Researcher: A binder for this site on FimB, the type 1 fimbriae regulatory protein from Cyanobacteriota, faces arginines, lysines and histidines mixed with hydrophobic groups, across both helices and loops. Burying polar groups is costly unless they find partners, so which side chains suit it?

The target sequence is: MNLDAQEPKVEQKGSVLPFPGVRPRLAKAGTSPNKGHEATGRTREYLTPAEIDQLLTAAKRTARNGHRNHMIVLMGYRHGLRVSEIADLRWADVDFQQGTILIRRLKGSHDSTHYLEGDELRGLRRLERENADSPFIFCSSTGAPLASSAISAMIKRTGKGLFRFPIHAHMLRHSCGYYLANKGVDTRTIQAWLGHANIRHTAHYTAMSPTQFKGLWS

The starting 68-residue minibinder is: MSEYELEDIFFDLLEDLVPIGEPPPNGINPYDPNDPNSAYYLFLHYDFKSPEEIKKFLDEWKKKYDEQ

Computed backbone of the complex, before any changes:
């Protein structure tokens, strides 16, 4: 629920909460919107499944690296990945026989094993054939790992002109959470999928089997 | 540090304070870019230049959030 009926302009314009050393952003003529702040003041937290499909199609149509960019968006969305986690995906963590991937959460959260759907498995096999011999799933043409900033920039660029609002990479992760919530998946399962292992006193549950996620995307 | 890196750090830090996927207990969605009470709205309307500034902001924001 949005609480904008009671906007907190009660304190001060541009400094609703006093924050030492931080200045409000200035709106200037000719300045392009950044971080989702537009002249209309509207932006989005997440994308609908139909909007994700549009983004996937747009990424695939990129003149260079279209398949890689498509797979970045697809896996970032389905697995609720941060850009740093996308950048760190490794072939060693994929089990093609079982159709699984180990998701390493880089902030000391618990790793978890996720199922890969058939389209992801086929797409990963194609990437493997087309890529340089790199330990990283998503790499440059020379096999170097992609910088997180490059992935973020690619996602923003792919969404430019596609929607009436800007796209930010973190929207993929939020879109994943909202999709699962709308599907009726319980909050605990959503948090486990997204890697929030230490929030719910789930310490007795230190390694997660993918079976708890069976059917999540089917 | 680029805007993309600061935004990623912002979300990483905010998720440690208020995980996504939980109904907000006070009715304030911290991630709503259109709610002036949300952390993300304030991040978008203030010029943060370092991870340290973001962390200070989020710690202060979280205190007020918990008072709601």
């Amino acid at each position: 629920m949005n609480l904008d009926a009671q906007e907190p302009k009660v304190e001060q314009k541009g400094s609703v909460l006093p924050f030492p050393g931080v200045r409000p952003r200035l709106a200037k003529a000719g300045t392009s919107p950044n971080k989702g702040h537009e002249a209309t003041g509207r932006t989005r937290e997440y994308l609908t499944p139909a909007e994700i499909d549009q983004l996937l199609t747009a990424a695939k149509r990129t003149a260079r690296n279209g398949h890689r960019n498509h797979m970045i968006v697809l896996m970032g969305y389905r697995h609720g990945l941060r850009v740093s986690e996308i950048a760190d995906l490794r072939w060693a963590d994929v089990d093609f026989q079982q159709g699984t991937i180990l998701i390493r959460r880089l902030k000391g959260s618990h790793d978890s094993t996720h199922y890969l759907e058939g389209d992801e498995l086929r797409g990963l096999r194609r990437l493997e054939r087309e890529n340089a011999d790199s330990p990283f799933i998503f790499c440059s043409s020379t096999g170097a790992p992609l910088a997180s900033s490059a992935i973020s920039a690619m996602i923003k660029r792919t969404g430019k002109g596609l929607f009436r609002f800007p796209i930010h990479a973190h929207m993929l992760r939020h879109s994943c959470g909202y999709y699962l919530a709308n599907k009726g998946v319980d909050t605990r399962t959503i948090q486990a999928w997204l890697g929030h292992a230490n929030i719910r006193h789930t310490a007795h549950y230190t390694a997660m089997s993918p079976t708890q996620f069976k059917g999540l995307w089917s | 540090m680029s805007e993309y890196e600061l935004e990623d750090i912002f979300f990483d830090l905010l998720e440690d304070l208020v995980p996504i996927g939980e109904p907000p207990p006070n009715g304030i969605n911290p991630y709503d870019p259109n709610d002036p009470n949300s952390a993300y709205y304030l991040f978008l309307h203030y010029d943060f230049k370092s991870p340290e500034e973001i962390k200070k902001f989020l710690d202060e924001w979280k205190k007020k959030y918990d008072e709601q």

Modeller: Binding has not been measured; every structure and outcome here is a computed prediction. Each design is built on the current lead, initially the starting sequence.

Researcher: Is the design with E7Q and D47L predicted to be the better binder?

Modeller: No, predicted comparable, so neither edit is kept. In binder helix 1, Q7 rests against target H168, which E7 only grazes. Loop residue D47 shares a backbone hydrogen bond with target R23, whereas L47 leans on target R25 in a shifted pose. The gains and losses may cancel.

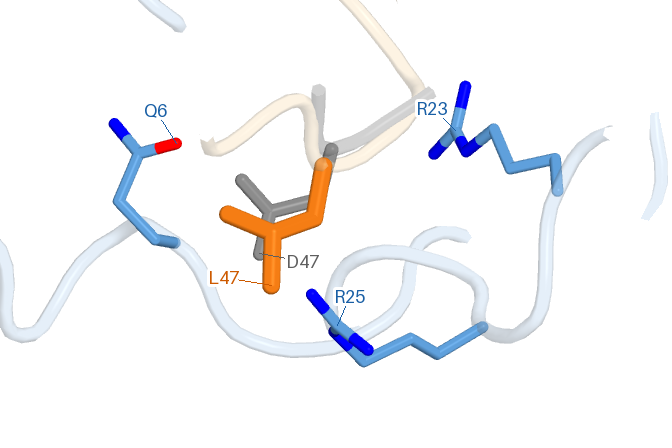
D47L near target R23 and R25, with the old side chain gray, the new one orange and target residues blue. Throughout, dashed lines are the polar contacts of just the one model drawn; only those that persist from model to model count as bonds in the text.

Researcher: True or false: I20P with L44Y weakens predicted binding.

Modeller: True, it is predicted to be far weaker. Loop residue I20 lies against target H174 and L194, while the shorter proline hardly reaches H174. In binder helix 2, position 44 trades a backbone hydrogen bond to target R25 for contact with target H168. The binder shifts, and its E15 gains a hydrogen bond to H174, apparently too little compensation.

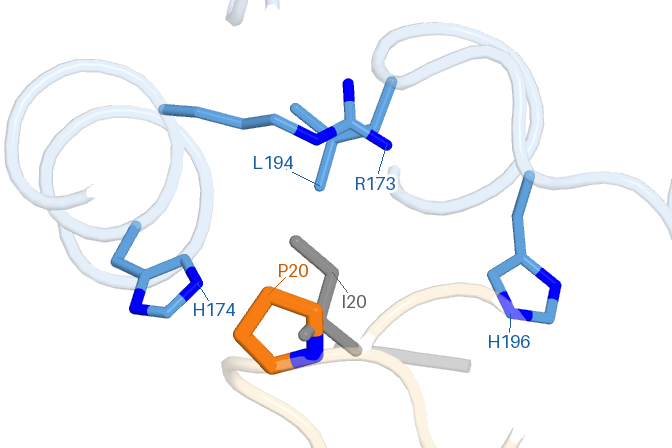
I20P beside target R173, H174, L194 and H196.

Researcher: With L42T and L44Y, is the design expected to bind more tightly than the current lead?

Modeller: No, about as tightly in the prediction. Binder position 42 slides from target L17 to P18, while Y44 keeps the backbone bond to target R25 and adds contact with T43. Since Y44 is tolerated here, proline is the likelier culprit in the previous design, though neither edit is isolated.

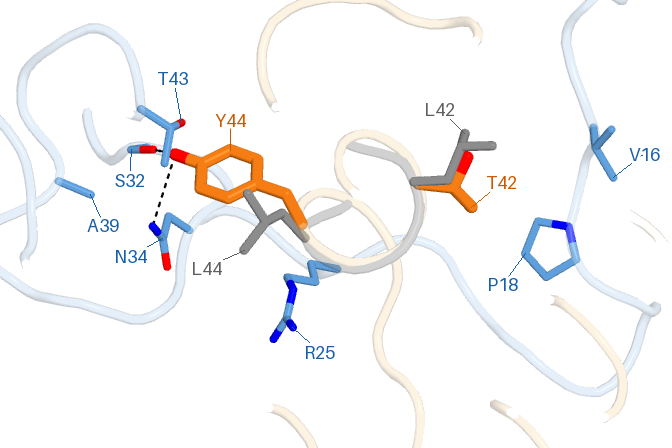
L44Y and L42T with target V16, P18, R25 and T43.

Researcher: Do Y4E and F11M give a better predicted binder?

Modeller: Yes, predicted better, and this becomes the current lead. In helix 1, Y4 lies against target S152 and K156; E4 keeps the K156 contact and adds a salt bridge to it. M11 meets target H170, as F11 does. The pose adjusts, bringing binder E5, E7 and D8 onto target S149, H170 and S152, respectively. Charge pairing plausibly helps, but so might the flexible methionine.

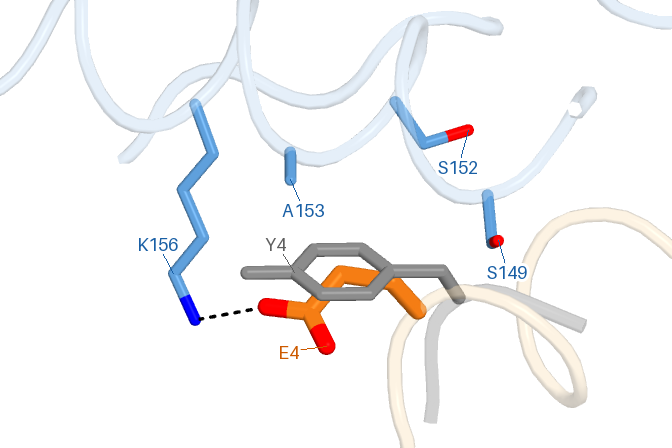
Y4E among target S149, S152, A153 and K156.

Researcher: True or false: E4R with F43I makes a weaker binder in the model.

Modeller: True, modelled binding falls sharply. R4 loses the salt bridge to target K156 and merely brushes target S84, L106 and S148 as the binder moves. In helix 2, I43 loses the faint contact of F43 with target R25. The charge reversal is the likelier cause, since arginine and lysine repel.

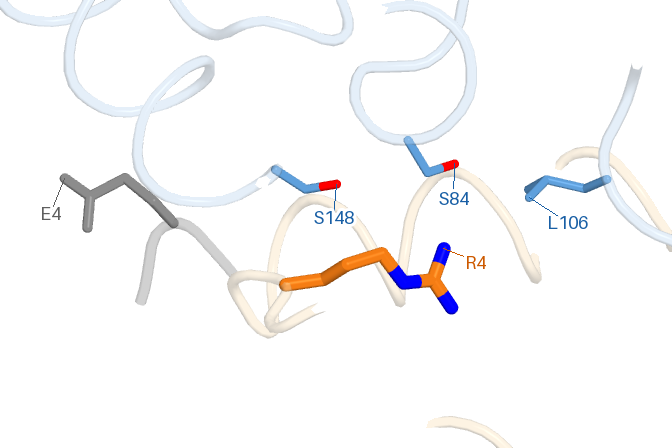
E4R near target S84, L106 and S148, with the old binder laid onto the new pose.

Researcher: Are D12N and L42Y predicted to tighten binding over the current lead?

Modeller: Yes, predicted tighter, and both carry forward. In helix 1, D12 forms a salt bridge with target R82 and contacts K107; neutral N12 sits against target L106 instead. Y42 touches target F19, as L42 does, and binder E53 gains a salt bridge to target R23. An aromatic partner may suit F19, although the credit cannot be divided. Giving up a salt bridge need not hurt a design.

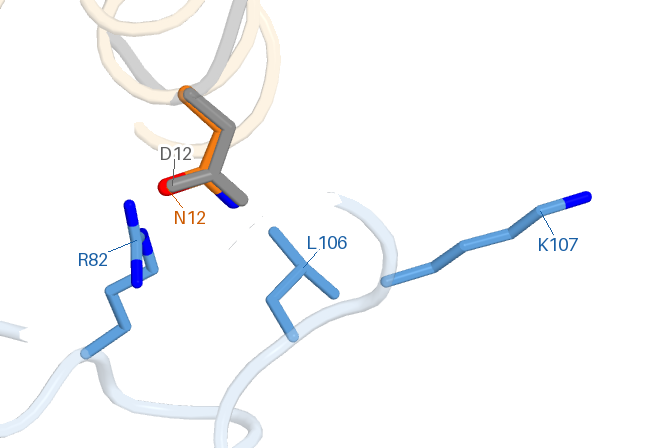
D12N with target R82, L106 and K107.

Researcher: Is the design with E15Q and Y42Q predicted to bind better?

Modeller: No, predicted far worse. From helix 1, E15 forms salt bridges with target R82 and R173 and a hydrogen bond with H196. Q15 hydrogen-bonds to both arginines but cannot offset their charge. Q42 loses the tyrosine's contact with target F19, and the pose moves. Either loss could matter.

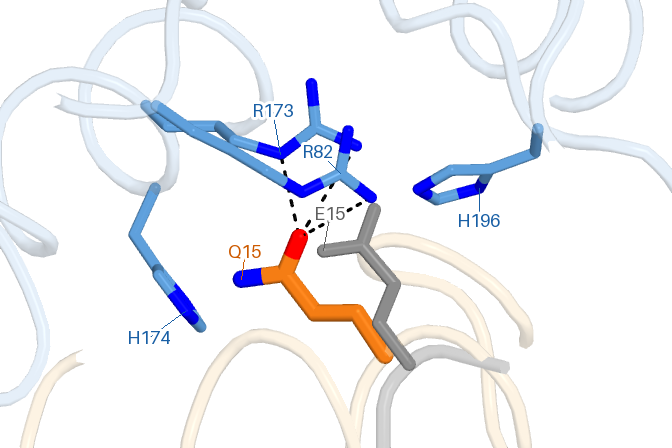
E15Q among target R82, R173, H174 and H196.

Researcher: True or false: E3R with E4D lowers the expected affinity.

Modeller: False; expected binding barely shifts, and the current lead stays. In helix 1, R3 gives up the salt bridge from E3 to target K35. D4 packs less than E4 but still pairs with target K156. This suggests that charge matters more than length at binder position 4, and that the K35 pairing is dispensable here.

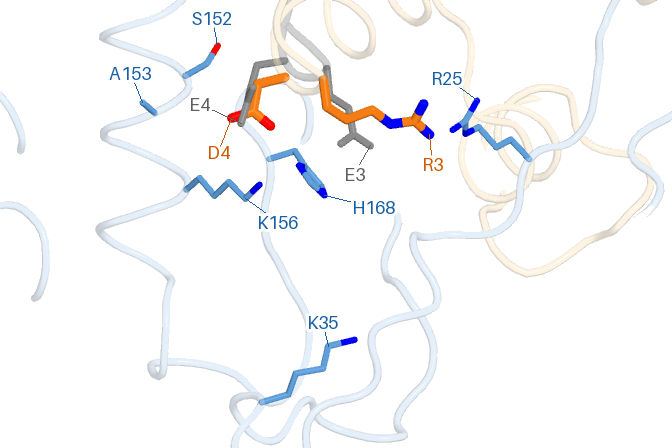
E4D and E3R with target K35, S152 and K156.

Researcher: With E3A and E5F, does the modelled design bind more tightly than the current lead?

Modeller: No, far less tightly in the model. A3 loses target K35, and F5 only skims target S149, where E5 sits closely. The binder shifts, breaking the bonds from its E4 and D8 to target K156 and S152. Because the previous design tolerates losing K35, suspicion falls on the bulky phenylalanine beside a polar patch.

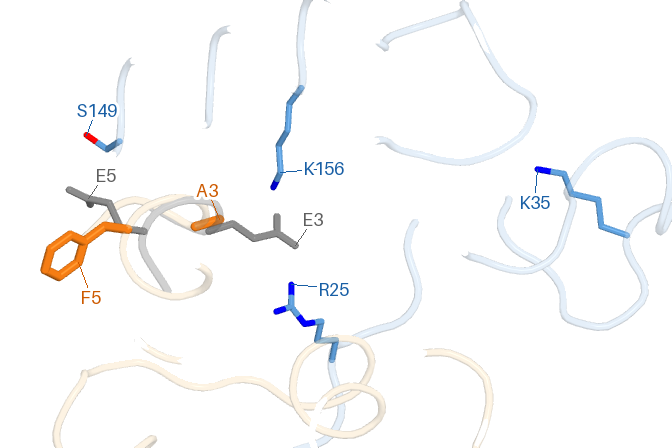
E3A and E5F with target K35, S149 and K156.

Researcher: Do N12D and H45Y make the better predicted binder?

Modeller: No, predicted worse. D12 regains the salt bridge to target R82 but leaves L106. In helix 2, Y45 keeps the backbone hydrogen bond with target R25 and loses the histidine's contact with target N34. Both comparisons at binder position 12 are consistent with a preference for asparagine, but each includes another edit.

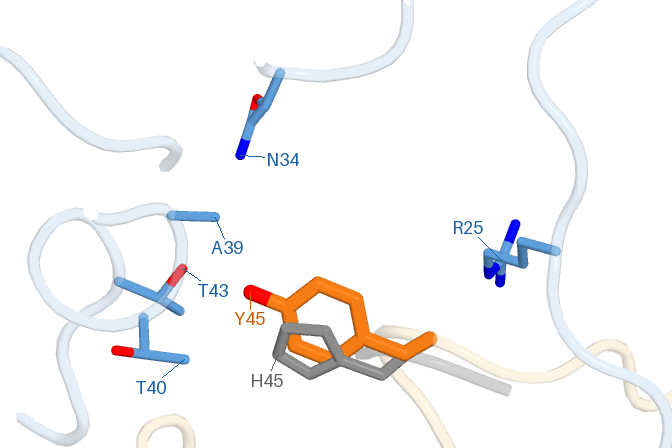
H45Y near target R25, N34 and T43.

Researcher: True or false: E7Y with D35E weakens computed binding.

Modeller: True, it is computed to be weaker. Y7 lies against target H168 and H170, as E7 does, and binder loop position 35 has no lasting contact either way. These local contacts explain little. Elsewhere, binder E4 loses its salt bridge to target K156 and binder E15 its hydrogen bond to target H196, so the cost may be indirect.

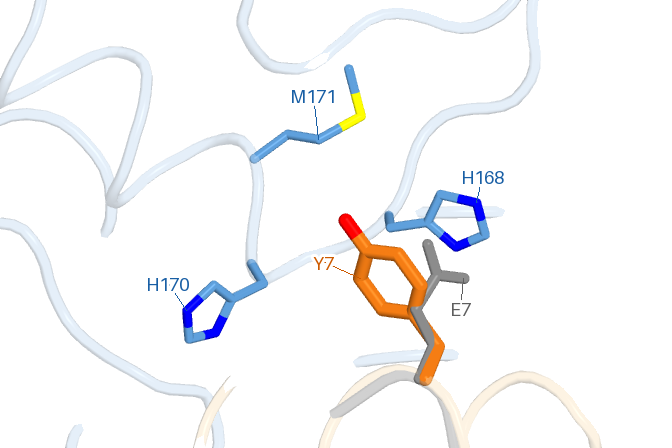
E7Y beside target H168, H170 and M171.

Researcher: Are M11K and Y46G expected to give tighter binding than the current lead?

Modeller: No, expected binding is much looser. Loop residue Y46 spreads across target V22, R23 and P24 and hydrogen-bonds to Q12 and R25; glycine holds none of these. K11 still meets target H170, but brings positive charge to an already basic region. The pose moves, and both the missing ring and the added charge could contribute.

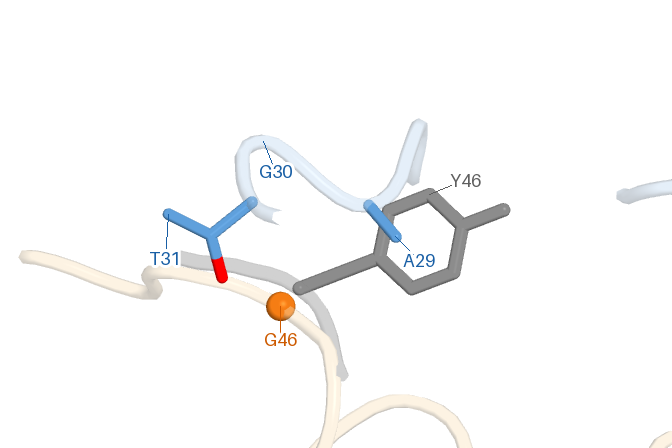
Y46G near target A29, G30 and T31, with the old binder laid onto the new pose.

Researcher: Is the design with D8K and E15D predicted to be the better binder?

Modeller: No, predicted worse. In helix 1, K8 stays against target V83 but lacks the hydrogen bonds from D8 to target S152 and H168. The shorter D15 preserves the glutamate's links to target R82, R173 and H196. That points to D8K as the likelier cost, since lysine's side chain cannot accept hydrogen bonds as aspartate's does.

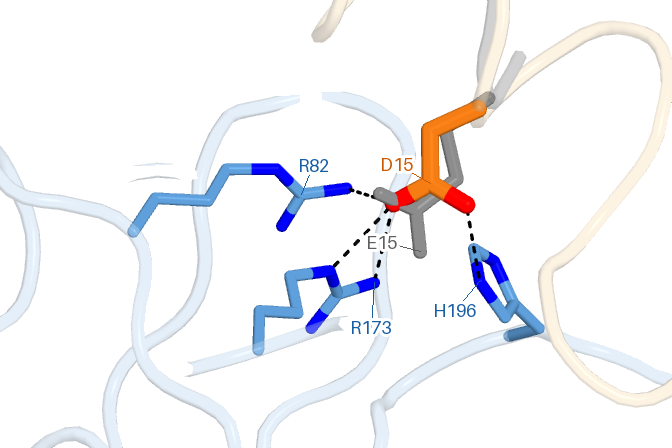
E15D with target R82, R173 and H196.

Researcher: True or false: I20G with P33V makes a weaker predicted binder.

Modeller: True, predicted far weaker, and the binder cannot be placed reliably. In the current lead, loop residue I20 nestles against target R173, H174 and L194, and loop residue P33 against target T43, R44 and E45. Lost hydrophobic bulk and looser loops are plausible causes, but there are no trustworthy new contacts to check.

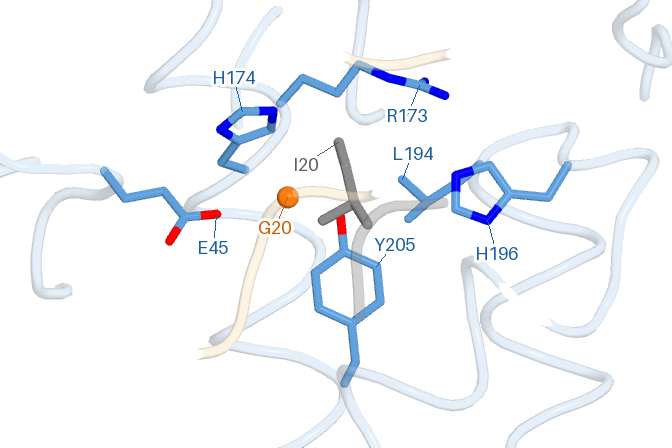
I20G with target E45, R173, H174 and L194.

Researcher: With E15R and E60L, is the design predicted to bind more tightly than the current lead?

Modeller: No, predicted far less tightly, with no dependable binding arrangement. E15R puts a positive charge where the glutamate pairs with target R82 and R173, so repulsion is a reasonable inference. E60, in binder helix 3, touches target F19, and its replacement may also contribute.

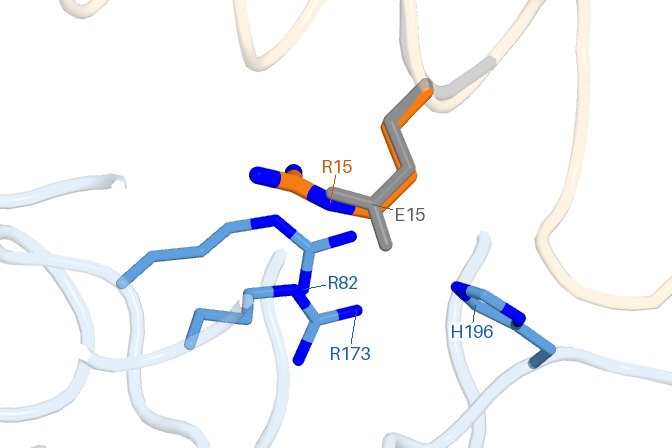
E15R near target R82, R173 and H196, with the variant laid onto the earlier design's pose.

Researcher: Do G21L and E22Q give a better binder in the prediction?

Modeller: Yes, predicted better, and this becomes the current lead. Loop residue G21 scarcely meets target T187 and Q191, whereas L21 settles against target G177, Y178 and I190. Binder position 22 only grazes target Q191 either way. The leucine's new hydrophobic packing is the likely gain, although removing the neighbouring charge could help too.

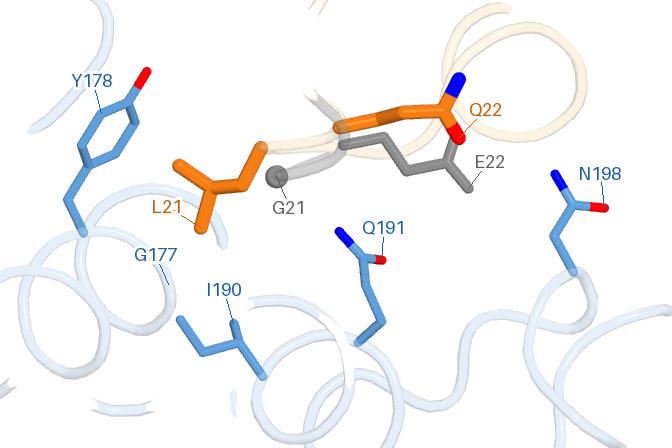
G21L and E22Q with target G177, Y178, I190 and Q191.

Researcher: True or false: N34A with Y40F weakens modelled binding.

Modeller: True, it is modelled as far weaker. The binder's loop residue N34 touches target R42 and hydrogen-bonds to the backbone of T43; alanine does neither. In helix 2, F40 still rests on target H170 but lacks the hydroxyl for tyrosine's hydrogen bond to it. Binder D47 also loses a salt bridge to target R25. These small polar groups may hold the surfaces in register.

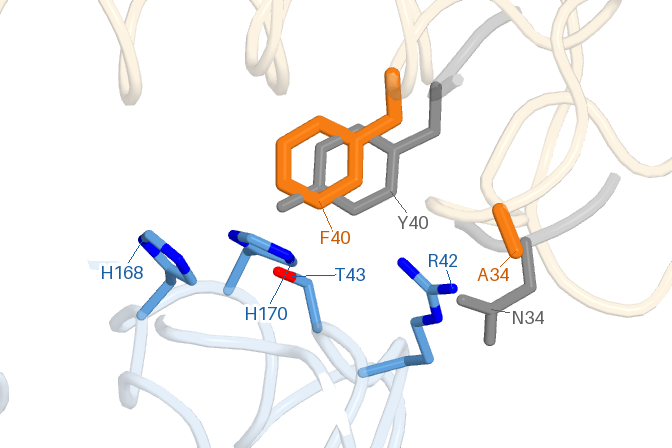
Y40F and N34A with target R42, T43, H168 and H170.

Researcher: Are F57H and W61Y expected to tighten binding over the current lead?

Modeller: No, expected binding is less tight. In helix 3, F57 and W61 both press on target F19, and neither replacement keeps a stable contact. As the pose changes, binder Y42 also leaves F19, and binder Y46 leaves target V22. Large hydrophobic rings seem to hold this target loop better than smaller, more polar ones.

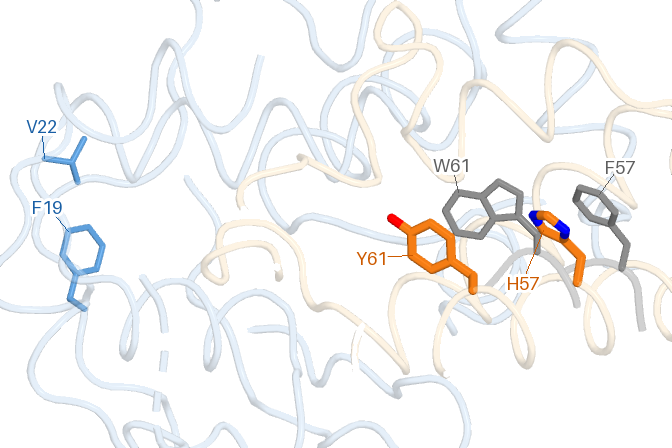
F57H and W61Y beside target F19 and V22.

Researcher: Which design comes out best overall?

Modeller: The one carrying Y4E, F11M, D12N, G21L, E22Q and L42Y. It is predicted to bind far better than the start, with a confidently modelled interface.

Its sequence is: MSEEELEDIFMNLLEDLVPILQPPPNGINPYDPNDPNSAYYYFLHYDFKSPEEIKKFLDEWKKKYDEQ

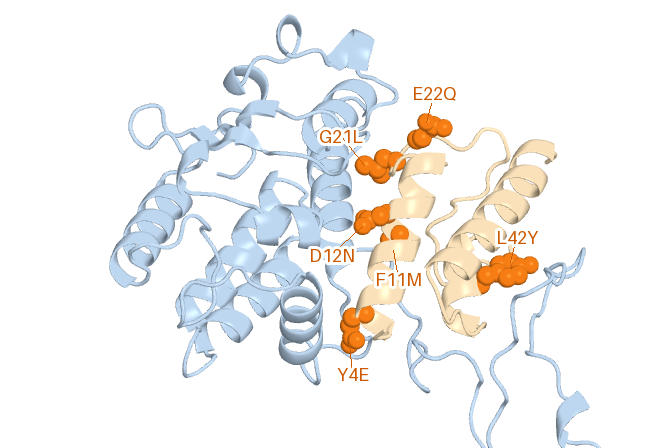
The final complex, with the target pale blue, the binder pale orange and side chains that differ from the start as orange spheres.

Researcher: What does this target want from a binder?

Modeller: The edits come in pairs, so individual preferences are inferences. Along binder helix 1, the predictions favor acids facing basic residues: position 4 opposite target K156, and position 15 opposite target R82 and R173. They also favor a hydrogen-bond acceptor at binder position 8 for target S152, with methionine at 11 and asparagine at 12 as reasonable choices.

In the following loop, they favor aliphatic bulk, with binder I20 against target H174 and binder L21 against target Y178 and I190. Binder N34 and Y40 supply hydrogen bonds to target T43 and H170. The target's N-terminal loop appears to want aromatic rings, with binder Y42, F57 and W61 around target F19, and binder Y46 across target V22 to P24.

Designs fare worse in the predictions when they put positive charge at binder positions 4, 8, 11 or 15, neutralize 15, place a bulky ring at 5 or 7, shrink 20 or 46, strip the hydrogen-bonding groups from 34 and 40, or make the residues around target F19 smaller and more polar.